A glutamate on a strand, and what a nanobody offers it and its neighbors

The most distinctive feature of this binding site is a single glutamate, an acidic side chain on a strand whose neighbors are mostly nonpolar. It belongs to redox-active disulfide protein 2, a bacterial protein, and the chain studied here may be one domain of it. The binder is a nanobody, a single antibody domain that usually reaches its target through three variable loops, CDR1 to CDR3, held by a framework. Everything below rests on modelled structures and computed interface predictions; no binding has been measured.

Target sequence: MLIEVFGPGCAKCETLLRNAKAAVEQSGGDHAVVKISDYAAMAARGILSTPALAIDGQLKFQGKVASPTEILDLIKA

Starting nanobody sequence: QVQLQESGGGLVQAGGSLRLSCAVSGITVRLYATYWYRQAPGKQRELVAIIMSSGRTFYADSAKGRFTISRDNTKNTVYLQMDNLKPEDTAVYYCNALRGTASYWGQGTQVTVSS

Folding the sequences together gives this model.
């Protein structure tokens, strides 16, 4: 799975990135995490509020910091 | 100093194929995630495909089964093979390379699919 974390480097954005990495680590699967801070890329993905998270190219949420448990549940869903 | 240049667009009949190229200079493309986007007239730009630095690939639903993203590290180039083209694939196609905070865009190549 590809997990994309969107944000311009704010504290919430870094927290979400850390939580996504923790969730991937707990999953034990072959997953990748990438951070995207480019505003043009965020606009192209329809993101209006950061931080945001997408899994396999599909936006799952924006404007909040999900816990590692919440992200792990999205990975397993 | 960093340049991404798309090429390979053109006019093609429905059912046909095209291969787009994103030739990259100034960075080593293998170290970046590379995205293909497209934008049809009057529409917002949309994701088409992704190739990660690892070589893993991901596709938007509109591209699955018809398009293939690939990378040639020796030519520092990313490709989008587009098969079974439809008129709704008509758009300007853009490549985007990113790593961490670095993000670079090409200027786009036009693809026109006639019925």
């Amino acid at each position: 799975m590809l997990i994309e974390v969107f944000g311009p480097g704010c504290a919430k954005c870094e927290t979400l990135l850390r939580n996504a990495k923790a969730a991937v680590e707990q999953s034990g699967g072959d997953h990748a995490v990438v951070k995207i801070s480019d505003y043009a890329a965020m606009a192209a993905r329809g993101i209006l509020s950061t931080p945001a998270l997408a899994i396999d190219g599909q936006l799952k949420f924006q404007g909040k910091v999900a816990s590692p448990t919440e992200i792990l549940d999205l990975i397993k869903a | 100093q960093v340049q991404l240049q798309e090429s390979g667009g053109g006019l093609v009949q429905a059912g046909g194929s095209l291969r787009l190229s994103c030739a990259v200079s100034g960075i080593t493309v293998r170290l970046y995630a590379t995205y293909w986007y497209r934008q049809a007239p009057g529409k917002q730009r949309e994701l088409v495909a992704i190739i990660m630095s690892s070589g893993r690939t991901f596709y938007a639903d509109s591209a699955k089964g018809r398009f293939t993203i690939s990378r040639d590290n020796t030519k520092n180039t990313v490709y989008l093979q587009m098969d079974n083209l439809k008129p709704e694939d008509t758009a300007v196609y853009y490549c985007n390379a990113l790593r961490g905070t670095a993000s670079y865009w090409g200027q786009g190549t036009q693809v026109t699919v006639s019925s």

Residues are numbered sequentially along each chain, so the nanobody numbers do not follow an antibody scheme. The glutamate is the target's Glu4. Around it lie Met1, Leu2, Val34 and Ile36 on strands, Asp30, Asp38 and Asp56 in loops, and a helical stretch containing Ala40, Ala41, Ala44 and Arg45. In the starting model, the binder's Tyr35 (CDR1) hydrogen-bonds to Glu4 and lies against it. From CDR2, Ile50, Met52 and Phe58 cover Leu2, while Arg56 forms a salt bridge with Asp30. From CDR3, Leu98 rests on Ile36 and Ser103 hydrogen-bonds to Asp38. Framework residue Trp105 also hydrogen-bonds to Asp38 and packs against Ala40 and Ala41. This design is the first running best.

The first candidate carries one edit in CDR1, Tyr35 to Phe. It is predicted to be damaging, and the running best stands. Tyr35 is the residue that meets the target's Glu4, through both a hydrogen bond and packing. Phe keeps the aromatic ring but has no hydroxyl, so the likely cost is the polar half of that contact. The model does not place the Phe variant confidently, so its own contacts cannot be read.

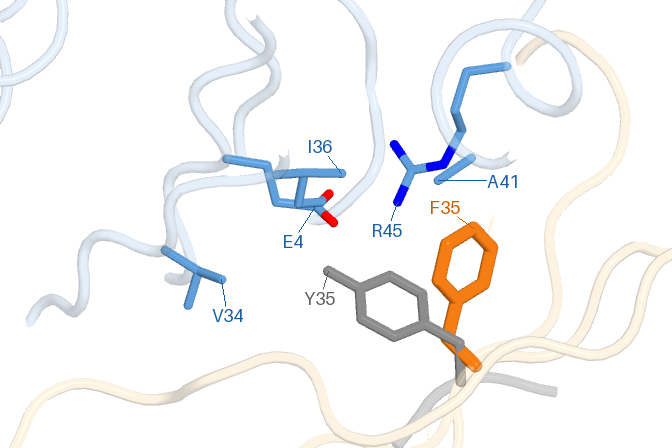
Close-up of the binder edit Tyr35 to Phe, with the old side chain in gray, the new one in orange and the target's Glu4, Val34, Ile36, Ala41 and Arg45 in blue. Each close-up shows one of several predicted models, with close polar atoms joined by dashes; the text follows the consensus of the predictions, so the two can differ.

The next candidate combines Tyr35 to Arg in CDR1 with Arg56 to Lys in CDR2. Predicted affinity falls, and neither edit is kept. Tyr35 serves Glu4 as before; Arg56 makes a salt bridge with the target's Asp30 and a hydrogen bond to its backbone. Arg at 35 brings a charge opposite to that of Glu4 but gives up the aromatic ring, while Lys at 56 keeps the positive charge. The variant has no reliable modelled position, and the pair cannot be split into separate effects.

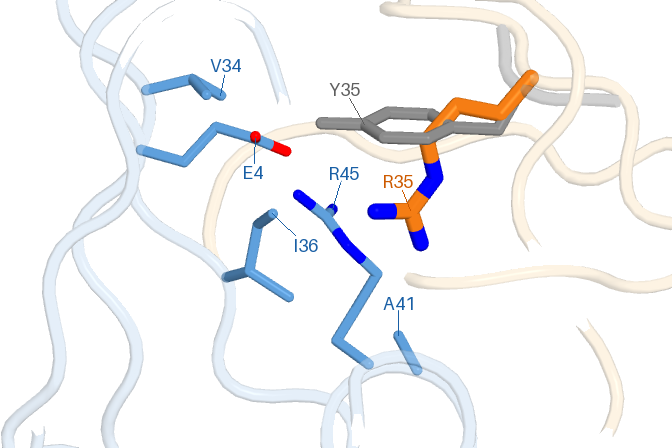
Close-up of the binder edit Tyr35 to Arg, laid onto the earlier design's pose, with the target's Glu4, Val34, Ile36, Ala41 and Arg45.

In CDR3, a candidate changes Leu98 to Val. The predicted effect is negative, so Leu98 stays. Leu98 packs against the target's Ile36, one nonpolar side chain on another. Val is also nonpolar and only slightly smaller, so polarity does not account for the loss. With no dependable pose for the variant, the contacts leave the reason open.

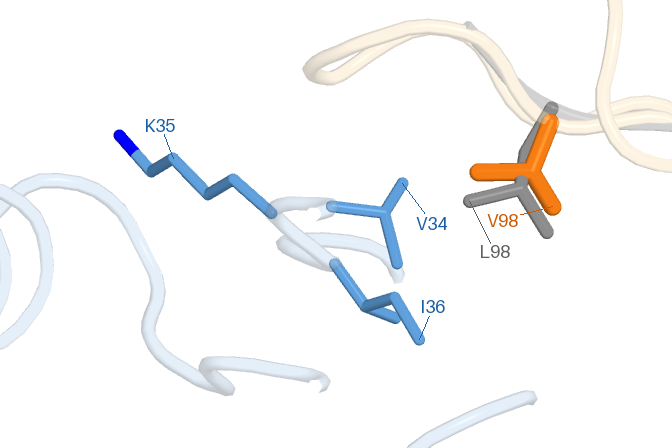
Close-up of the binder edit Leu98 to Val, laid onto the earlier design's pose, with the target's Val34, Lys35 and Ile36.

Another candidate joins Met52 to Asn in CDR2 with Thr101 to Ser in CDR3. Together they are predicted to be advantageous, and both are carried forward. Met52 had packed on the target's Leu2 and Val34, whereas Asn52 only grazes Met1 and Leu2. Residue 101 makes slight contact either way, with Ser37 before and Lys35 after. The larger change is in the pose, which shifts. Arg56 exchanges its salt bridge with Asp30 for one with Asp56, Leu98 gains packing on Val34, and the backbones of Gly100 and the target's Lys35 form a hydrogen bond, while Ile50 loses its packing on Leu2. The gain may come from this rearrangement, but neither edit can be credited alone.

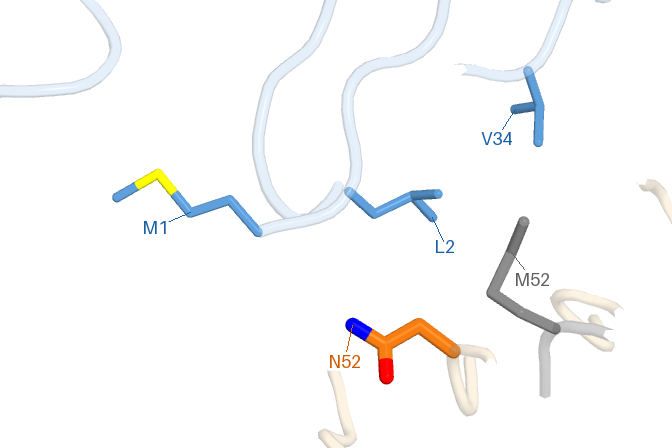
Close-up of the binder edit Met52 to Asn, with the target's Met1, Leu2 and Val34.

A further CDR2 edit, Ser54 to Asp, follows. Predicted affinity rises, and Asp54 joins the running best. Residue 54 is at the margin of the interface: Ser touched the target's Asp30 lightly, and Asp touches Ala32 just as lightly. The pose moves again. Ile50 regains its packing on Leu2, Leu47 reaches Gly57, and Arg56 now hydrogen-bonds to the backbone of Asp30. In exchange, the salt bridge with Asp56, the packing of Leu98 on Val34 and the Gly100 backbone hydrogen bond are lost. The added negative charge may be what helps, although no direct partner for it appears.

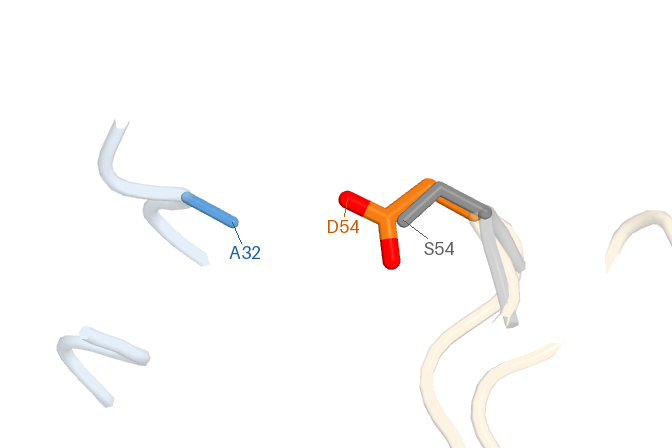
Close-up of the binder edit Ser54 to Asp, with the old binder laid onto the new pose and the target's Ala32 shown.

At the end of CDR2, one candidate replaces Phe58 with Lys. The edit is predicted to be severely damaging, and Phe58 remains. Phe58 lies across the target's Met1 and Leu2 and against Asp56. Lys could in principle suit the acidic Asp56, but a charged side chain is a poor match for the two nonpolar residues, which probably matters more. Its modelled placement is too uncertain to show what it touches.

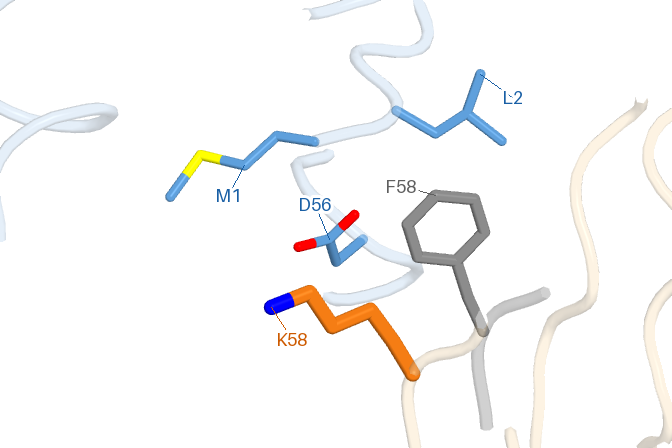
Close-up of the binder edit Phe58 to Lys, with the target's Met1, Leu2 and Asp56.

The same position changes again in a candidate pairing Phe58 to Tyr with Ser103 to Lys in CDR3. Predicted affinity falls steeply, and the running best is unchanged. Tyr keeps the ring of Phe58 but adds a hydroxyl over the Met1 and Leu2 surface. Ser103 is a small residue that hydrogen-bonds to the target's Asp38 and packs on it; Lys is much longer, though its charge is opposite to that of Asp38. No trustworthy pose emerges, and the two edits cannot be told apart.

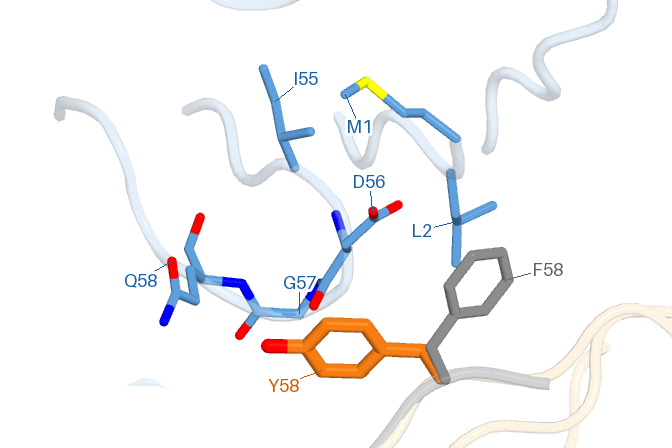
Close-up of the binder edit Phe58 to Tyr, laid onto the earlier design's pose, with the target's Met1, Leu2, Ile55, Asp56, Gly57 and Gln58.

Ile50 to Glu, also in CDR2, is the next edit. The predicted effect is strongly negative, and Ile50 is retained. Its role is simple nonpolar packing on the target's Leu2. Glu puts a negative charge where a greasy side chain had been, and Leu2 offers nothing to balance it, which is the probable reason for the drop. The variant cannot be positioned with confidence.

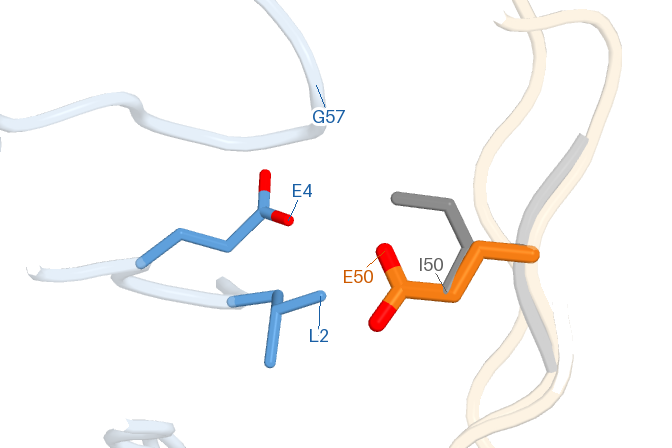
Close-up of the binder edit Ile50 to Glu, laid onto the earlier design's pose, with the target's Leu2, Glu4 and Gly57.

Two CDR3 edits come together in the following candidate, Asn96 to Thr and Leu98 to Pro. They are predicted to be highly damaging as a pair, and neither is adopted. Asn96 makes only a faint contact with the target's Asp38, while Leu98 packs on Ile36. That makes position 98 the more exposed to loss on paper, but the model settles on no clear pose and the contacts do not show which edit does the harm.

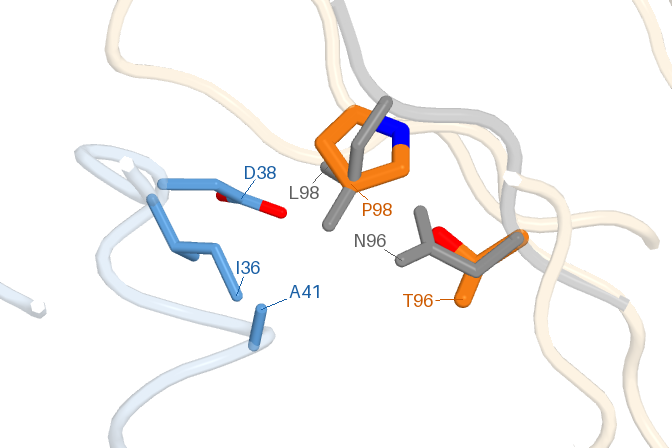
Close-up of the binder edits Leu98 to Pro and Asn96 to Thr, laid onto the earlier design's pose, with the target's Ile36, Asp38 and Ala41.

Ser103 to Val then tests position 103 on its own. Predicted affinity drops sharply, and Ser103 stays. Ser103 hydrogen-bonds to the target's Asp38; Val is nonpolar and its side chain cannot do so. Leaving an acidic residue facing a greasy one is the likely cost, although the variant's actual arrangement is unresolved.

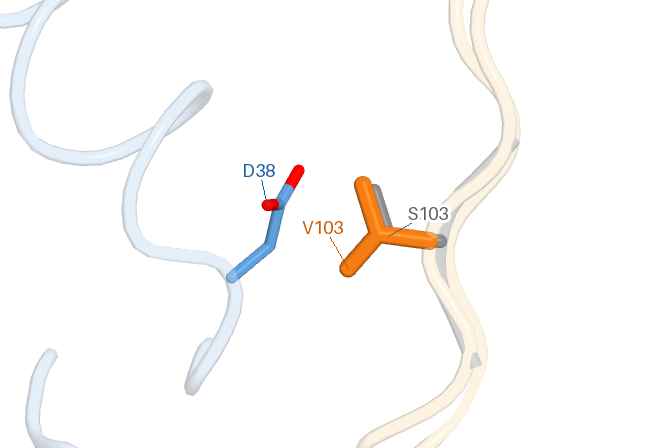
Close-up of the binder edit Ser103 to Val, laid onto the earlier design's pose, with the target's Asp38.

The CDR2 residue Asp54 is changed to Gln in another candidate. This is predicted to be very damaging, and Asp54 is kept. Gln touches the target's Ala32 as lightly as Asp did, so the listed contacts do not explain the size of the fall. What plainly differs is charge: Gln is neutral, and losing the negative charge may be the cause.

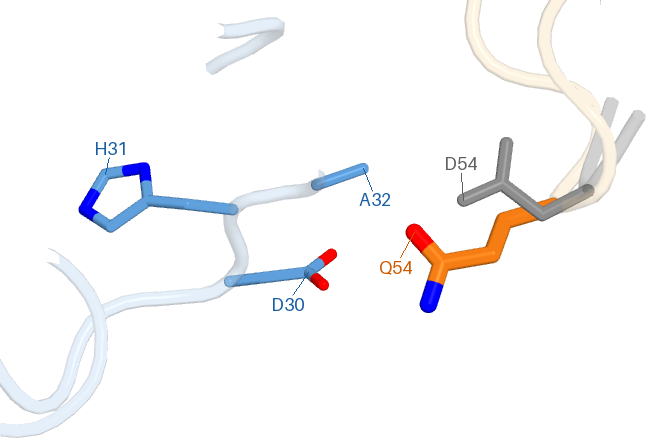
Close-up of the binder edit Asp54 to Gln, with the target's Asp30, His31 and Ala32.

Still in CDR2, a candidate carries Asn52 to Arg and Arg56 to Tyr. The predicted effect is severely negative, and both original residues remain. Asn52 sits lightly near the target's Leu2, Ala32 and Val34, and Arg56 hydrogen-bonds to the backbone of Asp30. The swap puts a long positive side chain at 52 and removes the one at 56, close to acidic Asp30. Either change could hurt; without a firm pose, they cannot be separated.

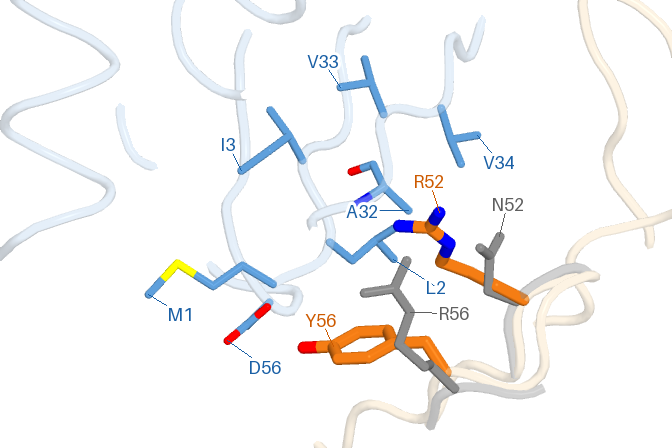
Close-up of the binder edits Arg56 to Tyr and Asn52 to Arg, laid onto the earlier design's pose, with the target's Met1, Leu2, Ile3, Ala32, Val33, Val34 and Asp56.

Phe58 to Leu is the next single edit. It is predicted to be advantageous, and Leu58 becomes part of the running best. Phe58 had packed on the target's Met1, Leu2 and Asp56; Leu58 packs only on Asp56. Elsewhere, Asn52 now packs on Leu2 and Trp105 on Asp38, while Tyr37 loses Arg45 and Leu47 loses Gly57. Leu is nonpolar like Phe but smaller, which may leave room for Asn52 to approach Leu2.

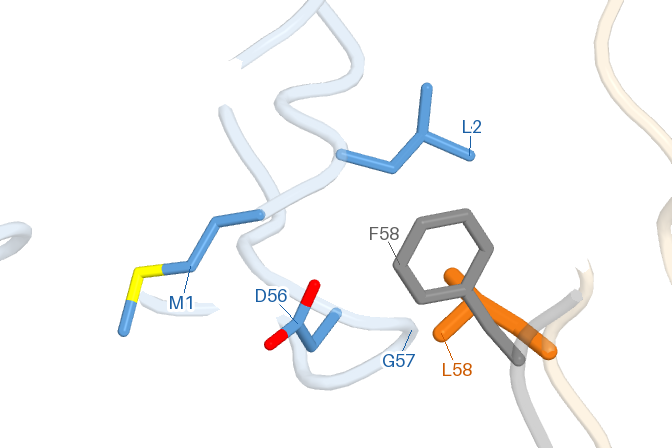
Close-up of the binder edit Phe58 to Leu, with the target's Met1, Leu2, Asp56 and Gly57.

CDR3 returns with Leu98 to Tyr. Predicted affinity falls heavily, so Leu98 holds its place against the target's Ile36. Tyr is bulkier and carries a polar hydroxyl, and either property may fit this nonpolar contact badly. The modelled pose is not firm enough to say which.

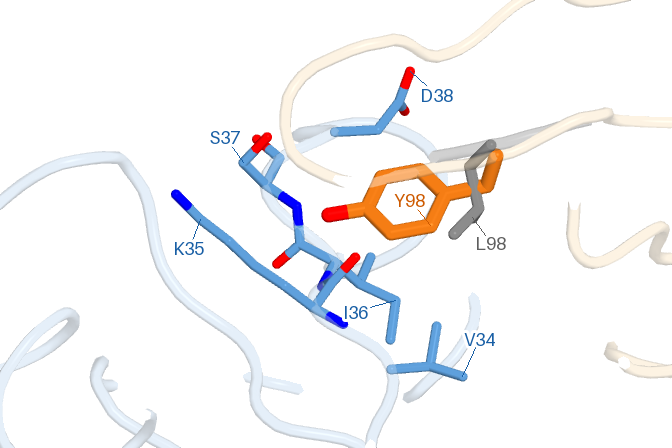
Close-up of the binder edit Leu98 to Tyr, laid onto the earlier design's pose, with the target's Val34, Lys35, Ile36, Ser37 and Asp38.

Nearby, Gly100 is changed to Ser. The edit is predicted to be tolerated, with essentially no change, and Gly100 is kept. Gly100 lightly touches the target's Lys35 and Ser37; Ser100 lightly touches Lys35 alone. With so little contact on either side, a neutral result is unsurprising.

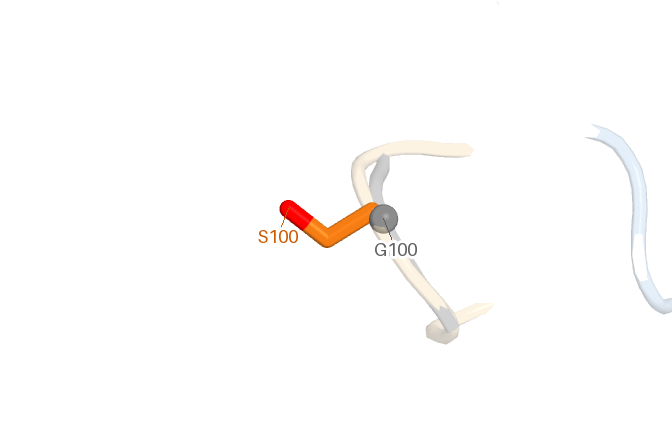
Close-up of the binder edit Gly100 to Ser, where no target residue is close enough to be drawn.

Leu98 to Val now appears a second time, on a background that has gained Asn52, Asp54, Leu58 and Ser101. Here the predicted effect is positive, and Val98 is carried forward. Val98 still packs on the target's Ile36, and the binder's Ala33 in CDR1 now packs on Val34. The same edit was unfavorable in the starting design, so its value seems to depend on its surroundings; the contacts do not reveal which earlier edit makes the difference.

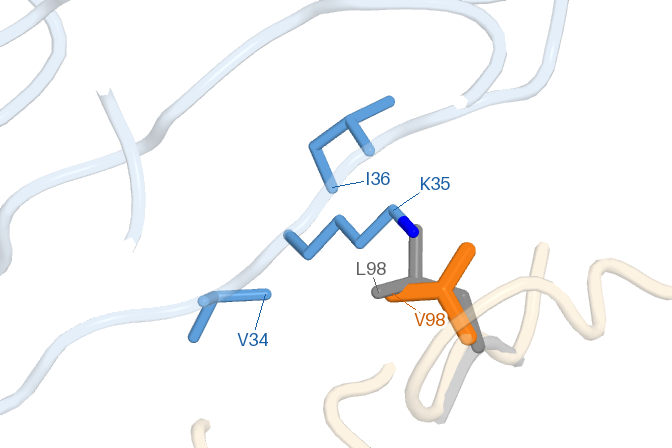
Close-up of the binder edit Leu98 to Val, with the target's Val34, Lys35 and Ile36.

A candidate with Tyr35 to Arg in CDR1 and Ser103 to Thr in CDR3 comes next. It is predicted to be severely damaging, and neither edit is taken up. Tyr35 by now packs on Ile36 as well as bonding to Glu4, and Arg has no aromatic ring to offer there. Thr retains a hydroxyl that could in principle serve Asp38, but it is larger than Ser. The pose is unreliable, and the shares of the two edits are unknown.

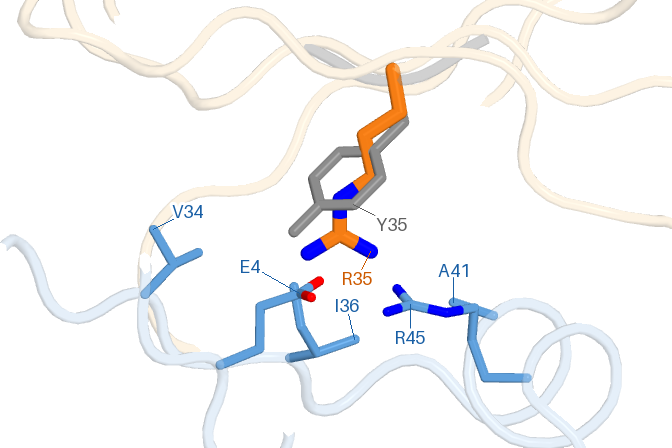
Close-up of the binder edit Tyr35 to Arg, laid onto the earlier design's pose, with the target's Glu4, Val34, Ile36, Ala41 and Arg45.

The overall best is therefore the candidate that added Val98, which also carries Asn52, Asp54, Leu58 and Ser101. Its predicted affinity is far above that of the starting design, and its modelled interface is confident. Arg56 now forms a salt bridge with Asp30, hydrogen-bonds to the backbones of Met1 and Asp30, and packs on Leu2 and His31. The backbone of Ser101 hydrogen-bonds to Ser37.

Final nanobody sequence: QVQLQESGGGLVQAGGSLRLSCAVSGITVRLYATYWYRQAPGKQRELVAIINSDGRTLYADSAKGRFTISRDNTKNTVYLQMDNLKPEDTAVYYCNAVRGSASYWGQGTQVTVSS

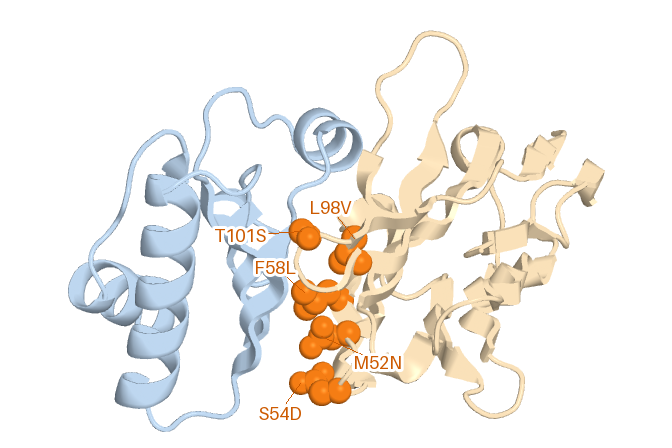
The whole final complex, with the target in pale blue, the binder in pale orange and the side chains that differ from the start as orange spheres.

For this target, the predictions favor a binder that answers its acidic residues with hydrogen bonds and its strands with modest nonpolar side chains. Position 35 wants Tyr, for Glu4 and Ile36: Phe alone is unfavorable, and Arg fails both times, though always beside another edit. Position 103 wants Ser opposite Asp38; Val is clearly poor, while Lys and Thr were seen only in pairs. Position 50 should stay nonpolar over Leu2, without an acidic charge. Position 58 favors Leu over Phe and disfavors Lys. Position 98 calls for a compact nonpolar residue against Ile36, not Tyr, with Val better than Leu only in the later background. Asp at 54 is preferred to Ser or Gln, for reasons the contacts leave unclear. Arg56 is worth keeping near Asp30, although its replacements were never tested alone, and Asn52 and Ser101 are supported only as a pair. Position 100 appears indifferent between Gly and Ser. Above all, the predictions advise against placing charge over Leu2 or removing the polar partners of Glu4 and Asp38.